Client: My target is an HTH arsR-type domain-containing protein: MENDYKALTNSAELLKVLAHPVRLCIVRGLLDNGGCNVTFMQNCLDMPQSTISQHLQKLRSVGIIEGERNGLEINYRVVNNKVEKIIKALEI

The starting antibody Fv is: VH: QVQLQQWGAGLLKPSETLSLTCAVYGGSIDNYRWSWIRQPPGKGLEWIGEIAPGVYEPYNPSLKSRVTMSVDTSKNQFSLKVSSVTAADTAVYFCARKDMRRNGMDVWGKGTTVTVSS VL: QSVLTQPPSASGTPGQRVSISCSGSSSNIANLFVWWYQQLPGTAPKLLIFNTKRRPSGVPDRFSGSKSGTSASLAISGLRSEDEADYYCAARDFSLRANVFGTGTKVTVL

Structure prediction before any mutation:
Amino acid sequence: MENDYKALTNSAELLKVLAHPVRLCIVRGLLDNGGCNVTFMQNCLDMPQSTISQHLQKLRSVGIIEGERNGLEINYRVVNNKVEKIIKALEI
Amino acid sequence: QVQLQQWGAGLLKPSETLSLTCAVYGGSIDNYRWSWIRQPPGKGLEWIGEIAPGVYEPYNPSLKSRVTMSVDTSKNQFSLKVSSVTAADTAVYFCARKDMRRNGMDVWGKGTTVTVSS
Amino acid sequence: QSVLTQPPSASGTPGQRVSISCSGSSSNIANLFVWWYQQLPGTAPKLLIFNTKRRPSGVPDRFSGSKSGTSASLAISGLRSEDEADYYCAARDFSLRANVFGTGTKVTVL
């Protein structure tokens, strides 16, 4: 066993952020649709914008998603290629 | 630099099965989605479907019952089959790579002309 | 009828600005990203615009994408003879669970 666990910190934080049913649902939906805006997420999840925004900020903070402003709205997309593999391995 | 080379039978009779293969050079088939697109003579592009190793295979609903896709990771290749072809399946068929960040088809094969005799 | 509808043709003289519309719906363009592809005569399509307004490396900045409501637009400023091609928008449609190309626009440089 090698003592190089510092290299595992980013992977552990990524998994920690994914360990939430709403964030898994958001990530799966972003992958299925190639990205979407917050209005789409609110309608699909039946949740307030403030709740959705908190989850998006957590996902953004570890580099899972990025936002793209288009007029008055922001479209988000998954930008981490390992995340698609994780979602598929969970069979959800 | 990733390149796609595609091949398959170009002339078919009605009711036969169309079979095309696309090989990936200069990169791994893992970590990407792989698409098939067709273009009938003088007409626009039509998405057929996409596949990634070990994951769900979304298909164009109008073609779903006749289309299968597969991946051979050992050969770094992916394939398309369209069963029960008719003249309406006559087209140029393209394979393409779909990148995660762009979610668009950023590398394309040169196309394979498929003609289904009437 | 078509999920993503484009004008069949557009034209301009060299140096002019040409815009191509892509009309969609609330199940695609309104809430999702848009892609644009350029197809030169006799060749495979090429990714021109991704994520509604982004350009891949090697695509000149005279190509720009935008969207408003259920419609997207590709603009070509400083039109050149080499821009004569077919242009297709594309988007995911969440109701169909499918990717869709627009009907295509032939740009002619006069």

Where do they meet?

Consultant: Every structure and binding outcome here comes from computation, not measurement. Numbering is sequential along each chain; binder residues carry VH or VL, and all others are the target's. VH faces R77 through N81 and the helical residues E84, K85 and K88. VL covers the G34–N37 loop, its flanking helices, and strand residues including E68, N75 and R77.

Client: VL N31 in CDR-L1 hydrogen-bonds to N37 and N75 and rests against N37 and F40. Is VL N31I likely to hurt the interaction?

Consultant: Yes, it is predicted to hurt badly, so the starting design remains the parent. The mutant has no reliable modelled pose. Isoleucine cannot make the side-chain hydrogen bond to N37, and its branching may disturb the backbone bonds too.

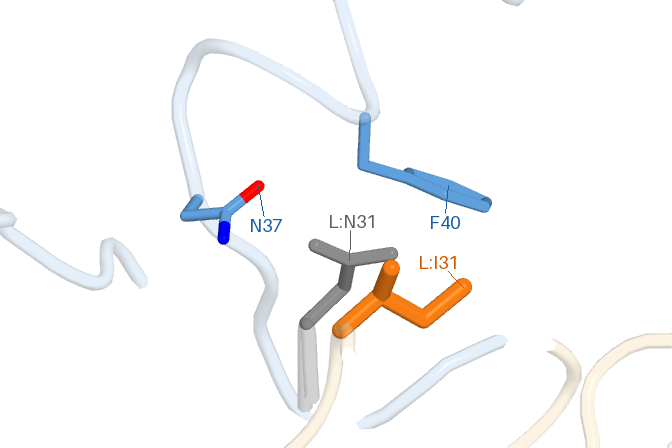
VL N31I is shown near N37 and F40, with the old side chain gray, the new one orange and target residues blue. In every panel, a dashed line is a polar contact in that particular model; the discussion ignores those that don't recur across predictions.

Client: VH N103 in CDR-H3 only grazes G34. Does VH N103L make the modelled association less stable?

Consultant: Yes, predicted stability falls, and the parent stays. The binder cannot be placed with confidence, but a hydrophobic side chain may be a poor neighbor for the polar backbone at this glycine.

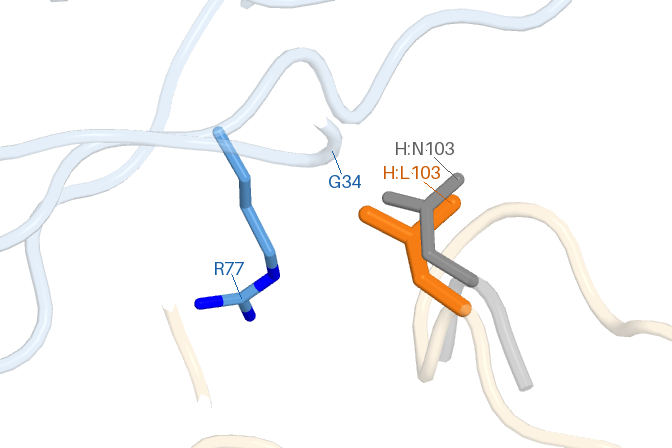
VH N103L is shown with target G34 and R77.

Client: In CDR-H2, VH V55 lies against K88 and VH Y56 brushes it, while VL L32 contacts N33 and C36. Is VH V55Y + VH Y56K + VL L32R an improvement over the parent?

Consultant: No, it is a large predicted step backward, with no dependable pose. Added bulk or positive charge near K88 could be responsible, as could lost leucine packing, but the replacements cannot be judged separately.

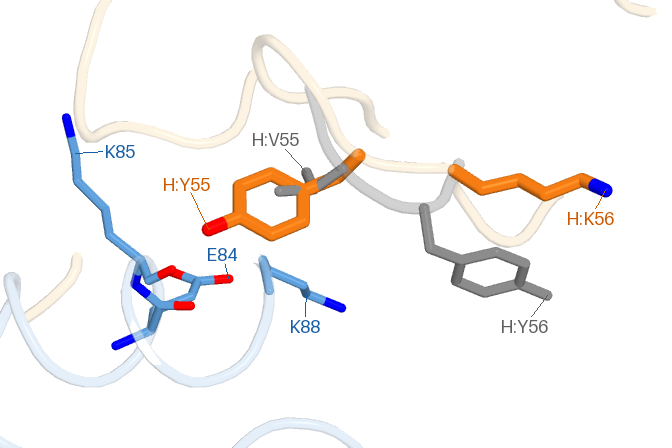
VH V55Y + VH Y56K is shown near target E84, K85 and K88, with the mutant laid onto the parent's pose.

Client: VH N31 in CDR-H1 touches K85 and hydrogen-bonds to it. Could you tell me whether VH N31E is likely to hurt the interaction?

Consultant: No, the predicted interaction stays about the same, and the parent is kept. Glutamate forms a salt bridge with K85, apparently an even trade for the hydrogen bond and packing.

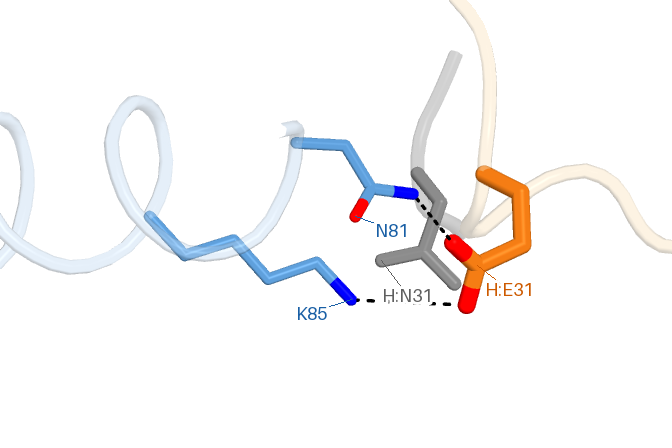
VH N31E is shown with target N81 and K85.

Client: VH R101 in CDR-H3 hydrogen-bonds through its backbone to R77, lies against V79 and bonds to that valine's backbone. Does VH R101F destabilize the modelled association?

Consultant: Yes, association is predicted to be far less stable, and no trustworthy pose emerges. Phenylalanine has no side-chain donor for the V79 backbone, and its rigid ring may not fit where flexible arginine does.

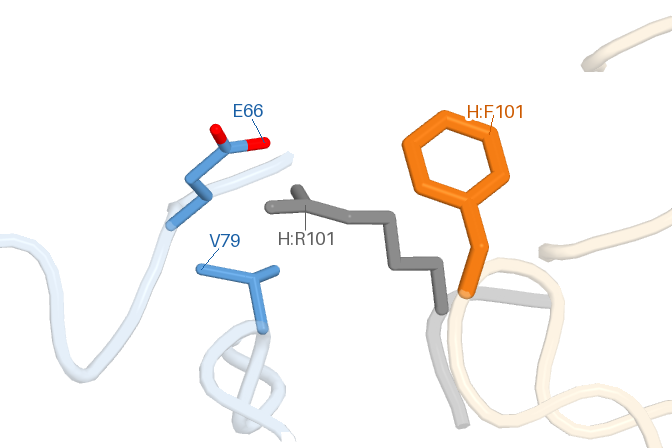
VH R101F is shown near target E66 and V79, with the mutant laid onto the parent's pose.

Client: VH R33 in CDR-H1 forms a salt bridge with E84. Does VH R33K improve on the parent?

Consultant: No, predicted binding is on par, so arginine stays. Lysine keeps the salt bridge, suggesting that positive charge matters more here than the shape of the group carrying it.

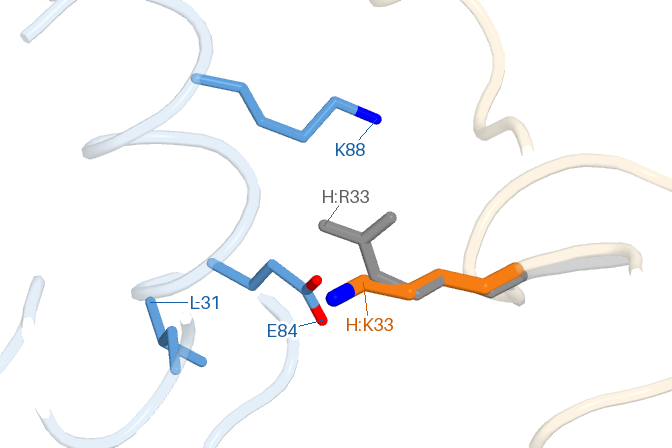
VH R33K is shown with target L31, E84 and K88.

Client: VL F33 in CDR-L1 nestles against G35, E68, N75 and R77. Is VL F33S likely to hurt the interaction?

Consultant: Yes, the predicted loss is severe, and the pose becomes uncertain. The ring spans the target's loop and strands, a space serine is probably much too small to fill.

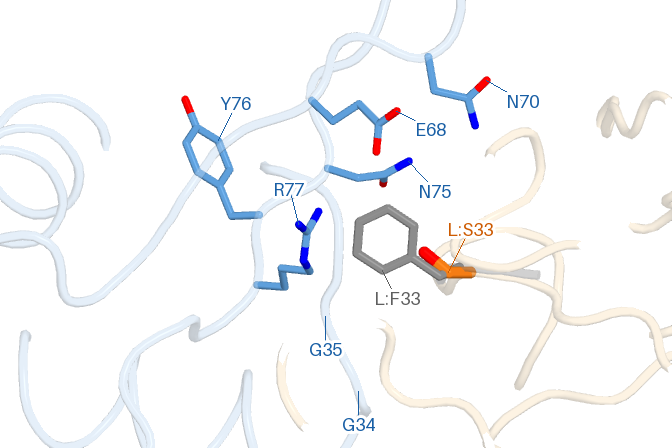
VL F33S is shown among target residues including G35, E68, N75 and R77.

Client: Returning to VH N103 and its faint contact with G34, does VH N103Q make the modelled association less stable?

Consultant: No, computed stability is about the same, and asparagine stays. The longer glutamine packs against G34 without clear benefit. Since it is tolerated and leucine is not, a polar amide seems to suit this spot.

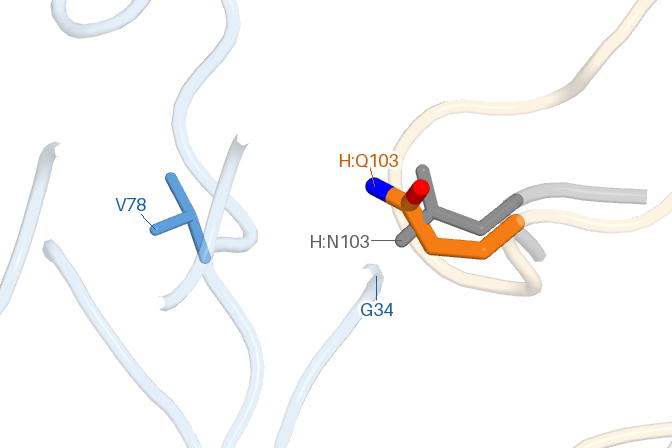
VH N103Q is shown with target G34 and V78.

Client: VL N31 has those hydrogen bonds to N37 and N75, plus contact with F40. Is VL N31T an improvement?

Consultant: No, it is a major step backward in predicted binding, with no convincing pose. Polarity alone seems insufficient: threonine, like isoleucine, branches close to the backbone and lacks the amide that engages N37.

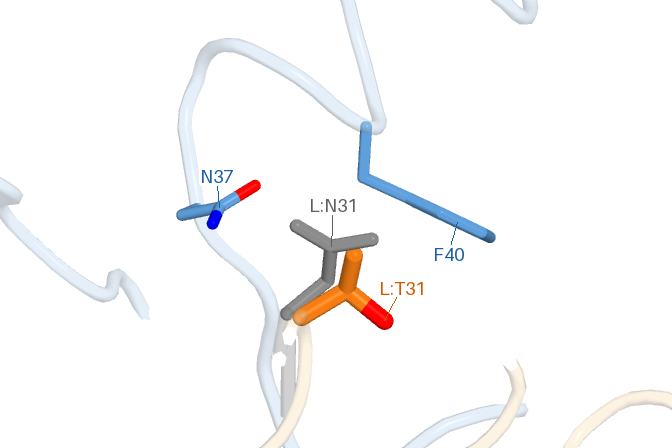
VL N31T is shown with target N37 and F40.

Client: VH M100 in CDR-H3 sits against target L31, N81 and E84. Would VH M100L be likely to hurt the interaction?

Consultant: No, it is predicted to help, and this mutant becomes the parent. Leucine contacts V78, V79, N80 and N81, so its compact, branched shape may fit that stretch better. The gain comes even though VL K53 loses a salt bridge with E68 and VH R101 now lies near the like-charged R77.

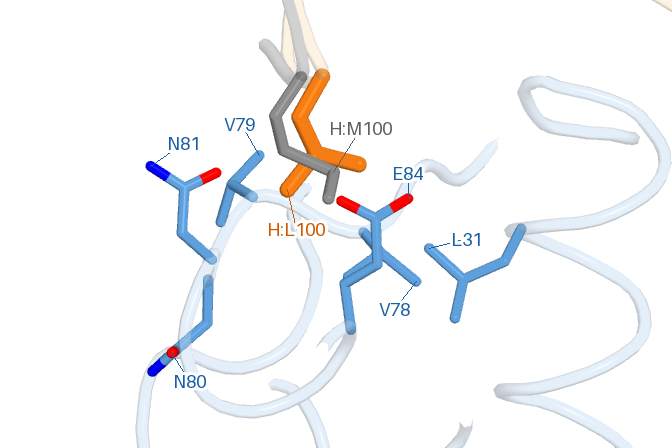
VH M100L is shown with target L31, V78 through N81, and E84.

Client: VL N51 in CDR-L2 hardly reaches R77. Does VL N51L make the modelled association less stable?

Consultant: No, it is predicted to become more stable, and the replacement is carried forward. Leucine packs against R77, plausibly using the nonpolar stem of that charged side chain. Elsewhere, VH N103 gains a hydrogen bond to the G34 backbone.

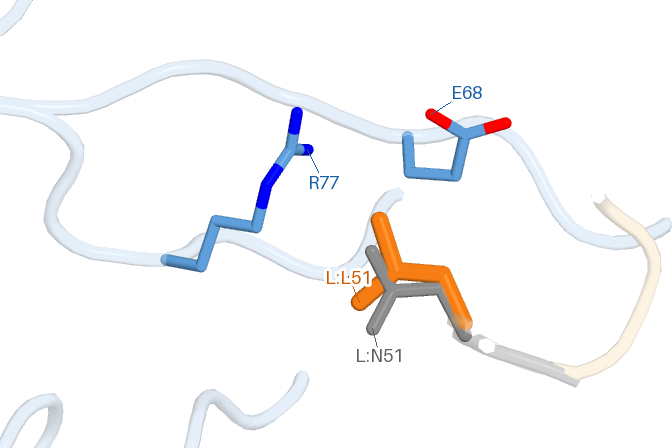
VL N51L is shown with target E68 and R77.

Client: With VL L51 now resting on R77, is VL L51E an improvement over the parent?

Consultant: No, predicted binding is far worse, so leucine stays. Glutamate still touches R77 and adds a salt bridge to it, but also sits near the negative E68. VL F33 loses its contact with E68, and VH N103 its bond to G34. Repulsion and the cost of burying a charge probably outweigh the new bridge.

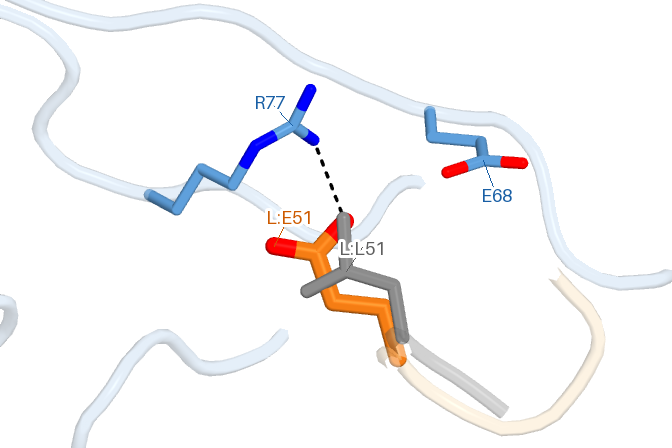
VL L51E is shown with target E68 and R77.

Client: VL R54 in CDR-L2 lies against E68 and forms a salt bridge with it, but is also near the positive R77. Is VL R54S likely to hurt the interaction?

Consultant: Yes, it is expected to weaken it, and the parent stands. Serine scarcely reaches E68. Pairing with that glutamate seems worth more than any relief from repulsion by R77.

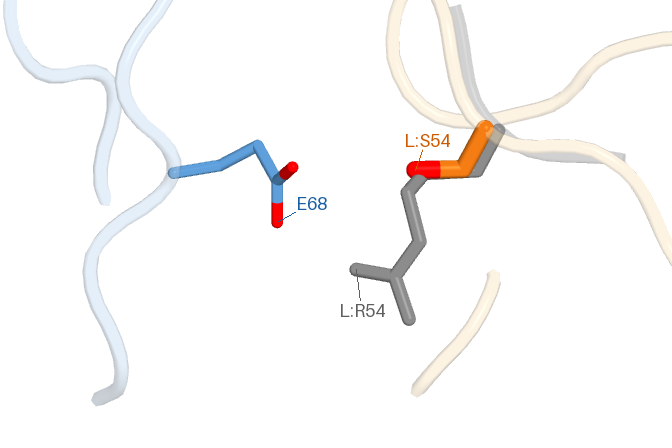
VL R54S is shown with target E68.

Client: In the current parent, VH D30 in CDR-H1 forms a salt bridge with K85. Does VH D30E destabilize the modelled association?

Consultant: No, predicted stability hardly changes, and aspartate is kept. Glutamate makes only glancing contact with K85, so this salt bridge probably contributes little.

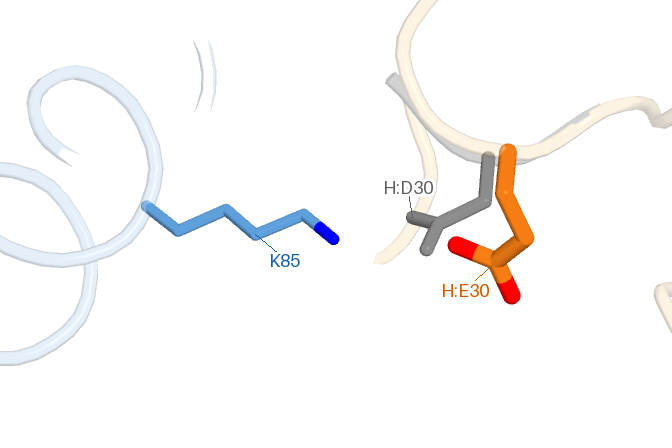
VH D30E is shown with target K85.

Client: VH V55 contacts K88, VH P58 in the same loop has no consistent target contact, and VL T52 in CDR-L2 skims N70. Does VH V55I + VH P58N + VL T52N improve on the parent?

Consultant: Yes, it is a predicted improvement, and all three are carried forward. VH I55 spans E84, K85 and K88, VH N58 still lacks a steady contact, and VL N52 brushes N70 and N75. The VL A30 backbone gains a hydrogen bond to N37, and VL L32 regains packing against N33. Broader coverage of the helix is a plausible reason, but no mutant isolates it.

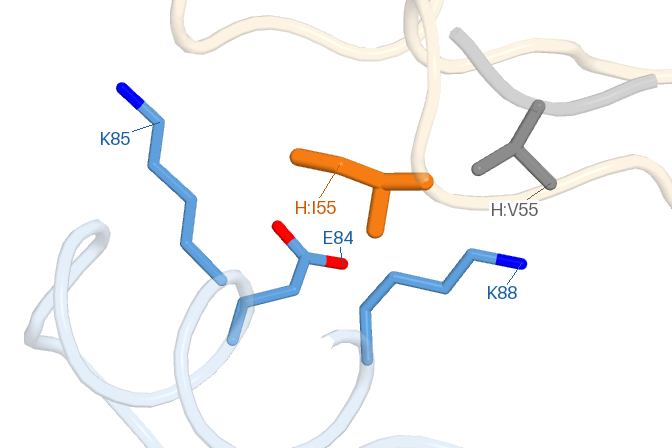
VH V55I is shown near target E84, K85 and K88, with the old binder laid onto the new pose.

Client: VH L100 lies along V78 through N81. Could you tell me whether VH L100Y is likely to hurt the interaction?

Consultant: Yes, predicted binding weakens, so leucine stays. Tyrosine keeps those contacts, reaches E84 and hydrogen-bonds to the N80 backbone, while VH N103 loses its packing against G34. The contacts alone do not explain the drop, though the larger ring may shift CDR-H3.

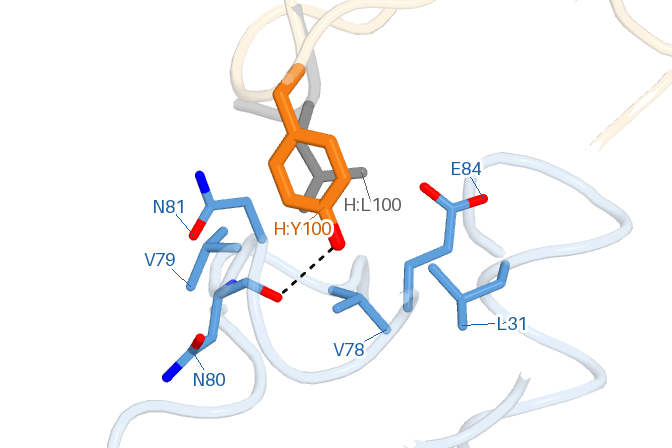
VH L100Y is shown with target L31, V78 through N81, and E84.

Client: VL L32 in CDR-L1 touches N33 and C36. Does VL L32I make the modelled association less stable?

Consultant: Yes, it is computed to be less stable, and the parent is kept. Isoleucine retains N33 but loses C36, suggesting that the position of the branch matters even at equal size.

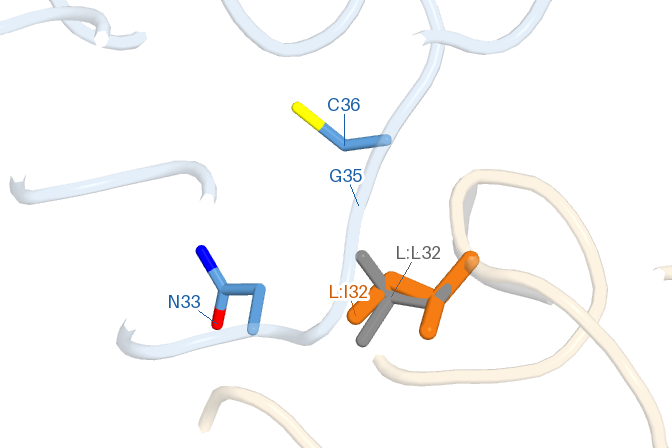
VL L32I is shown with target N33, G35 and C36.

Client: Which design ranks best overall?

Consultant: The one carrying VH V55I + VH P58N + VH M100L + VL N51L + VL T52N. It is predicted to bind far better than the start, with a confidently modelled interface.

Its sequence is: VH: QVQLQQWGAGLLKPSETLSLTCAVYGGSIDNYRWSWIRQPPGKGLEWIGEIAPGIYENYNPSLKSRVTMSVDTSKNQFSLKVSSVTAADTAVYFCARKDLRRNGMDVWGKGTTVTVSS VL: QSVLTQPPSASGTPGQRVSISCSGSSSNIANLFVWWYQQLPGTAPKLLIFLNKRRPSGVPDRFSGSKSGTSASLAISGLRSEDEADYYCAARDFSLRANVFGTGTKVTVL

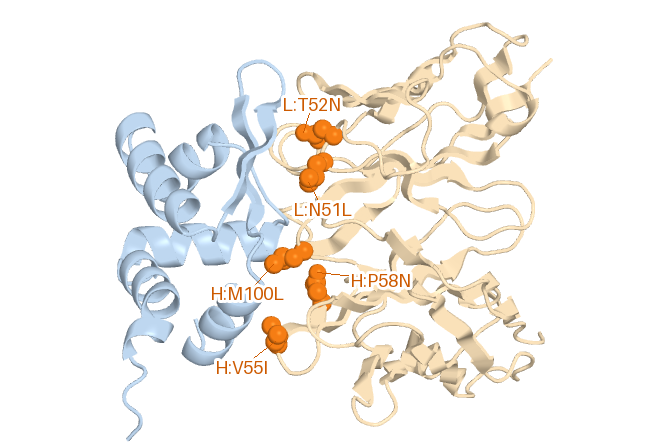
The whole final complex is shown with the target pale blue, the binder pale orange and side chains that differ from the start as orange spheres.

Client: What does this target want from a binder?

Consultant: The predictions favor a closely fitted CDR-L1: asparagine at VL 31 to bond with N37, leucine at VL 32 to reach C36, and phenylalanine at VL 33 to span loop and strands. In CDR-L2 they favor leucine at VL 51 against R77 and arginine at VL 54 paired with E68.

In CDR-H3 they favor leucine at VH 100 along V78 through N81, arginine at VH 101 by V79 and E66, and an amide at VH 103 beside G34. Facing the helix, either arginine or lysine serves at VH 33, and VH 30 and VH 31 each tolerate glutamate. Isoleucine at VH 55 is supported only together with its two companion replacements.

They argue against branching next to the backbone at VL 31 or VL 32, shrinking VL 33 or VL 54 to serine, aromatic rings at VH 100 or VH 101, leucine at VH 103, and an acid at VL 51, where pairing with R77 also means sitting next to E68.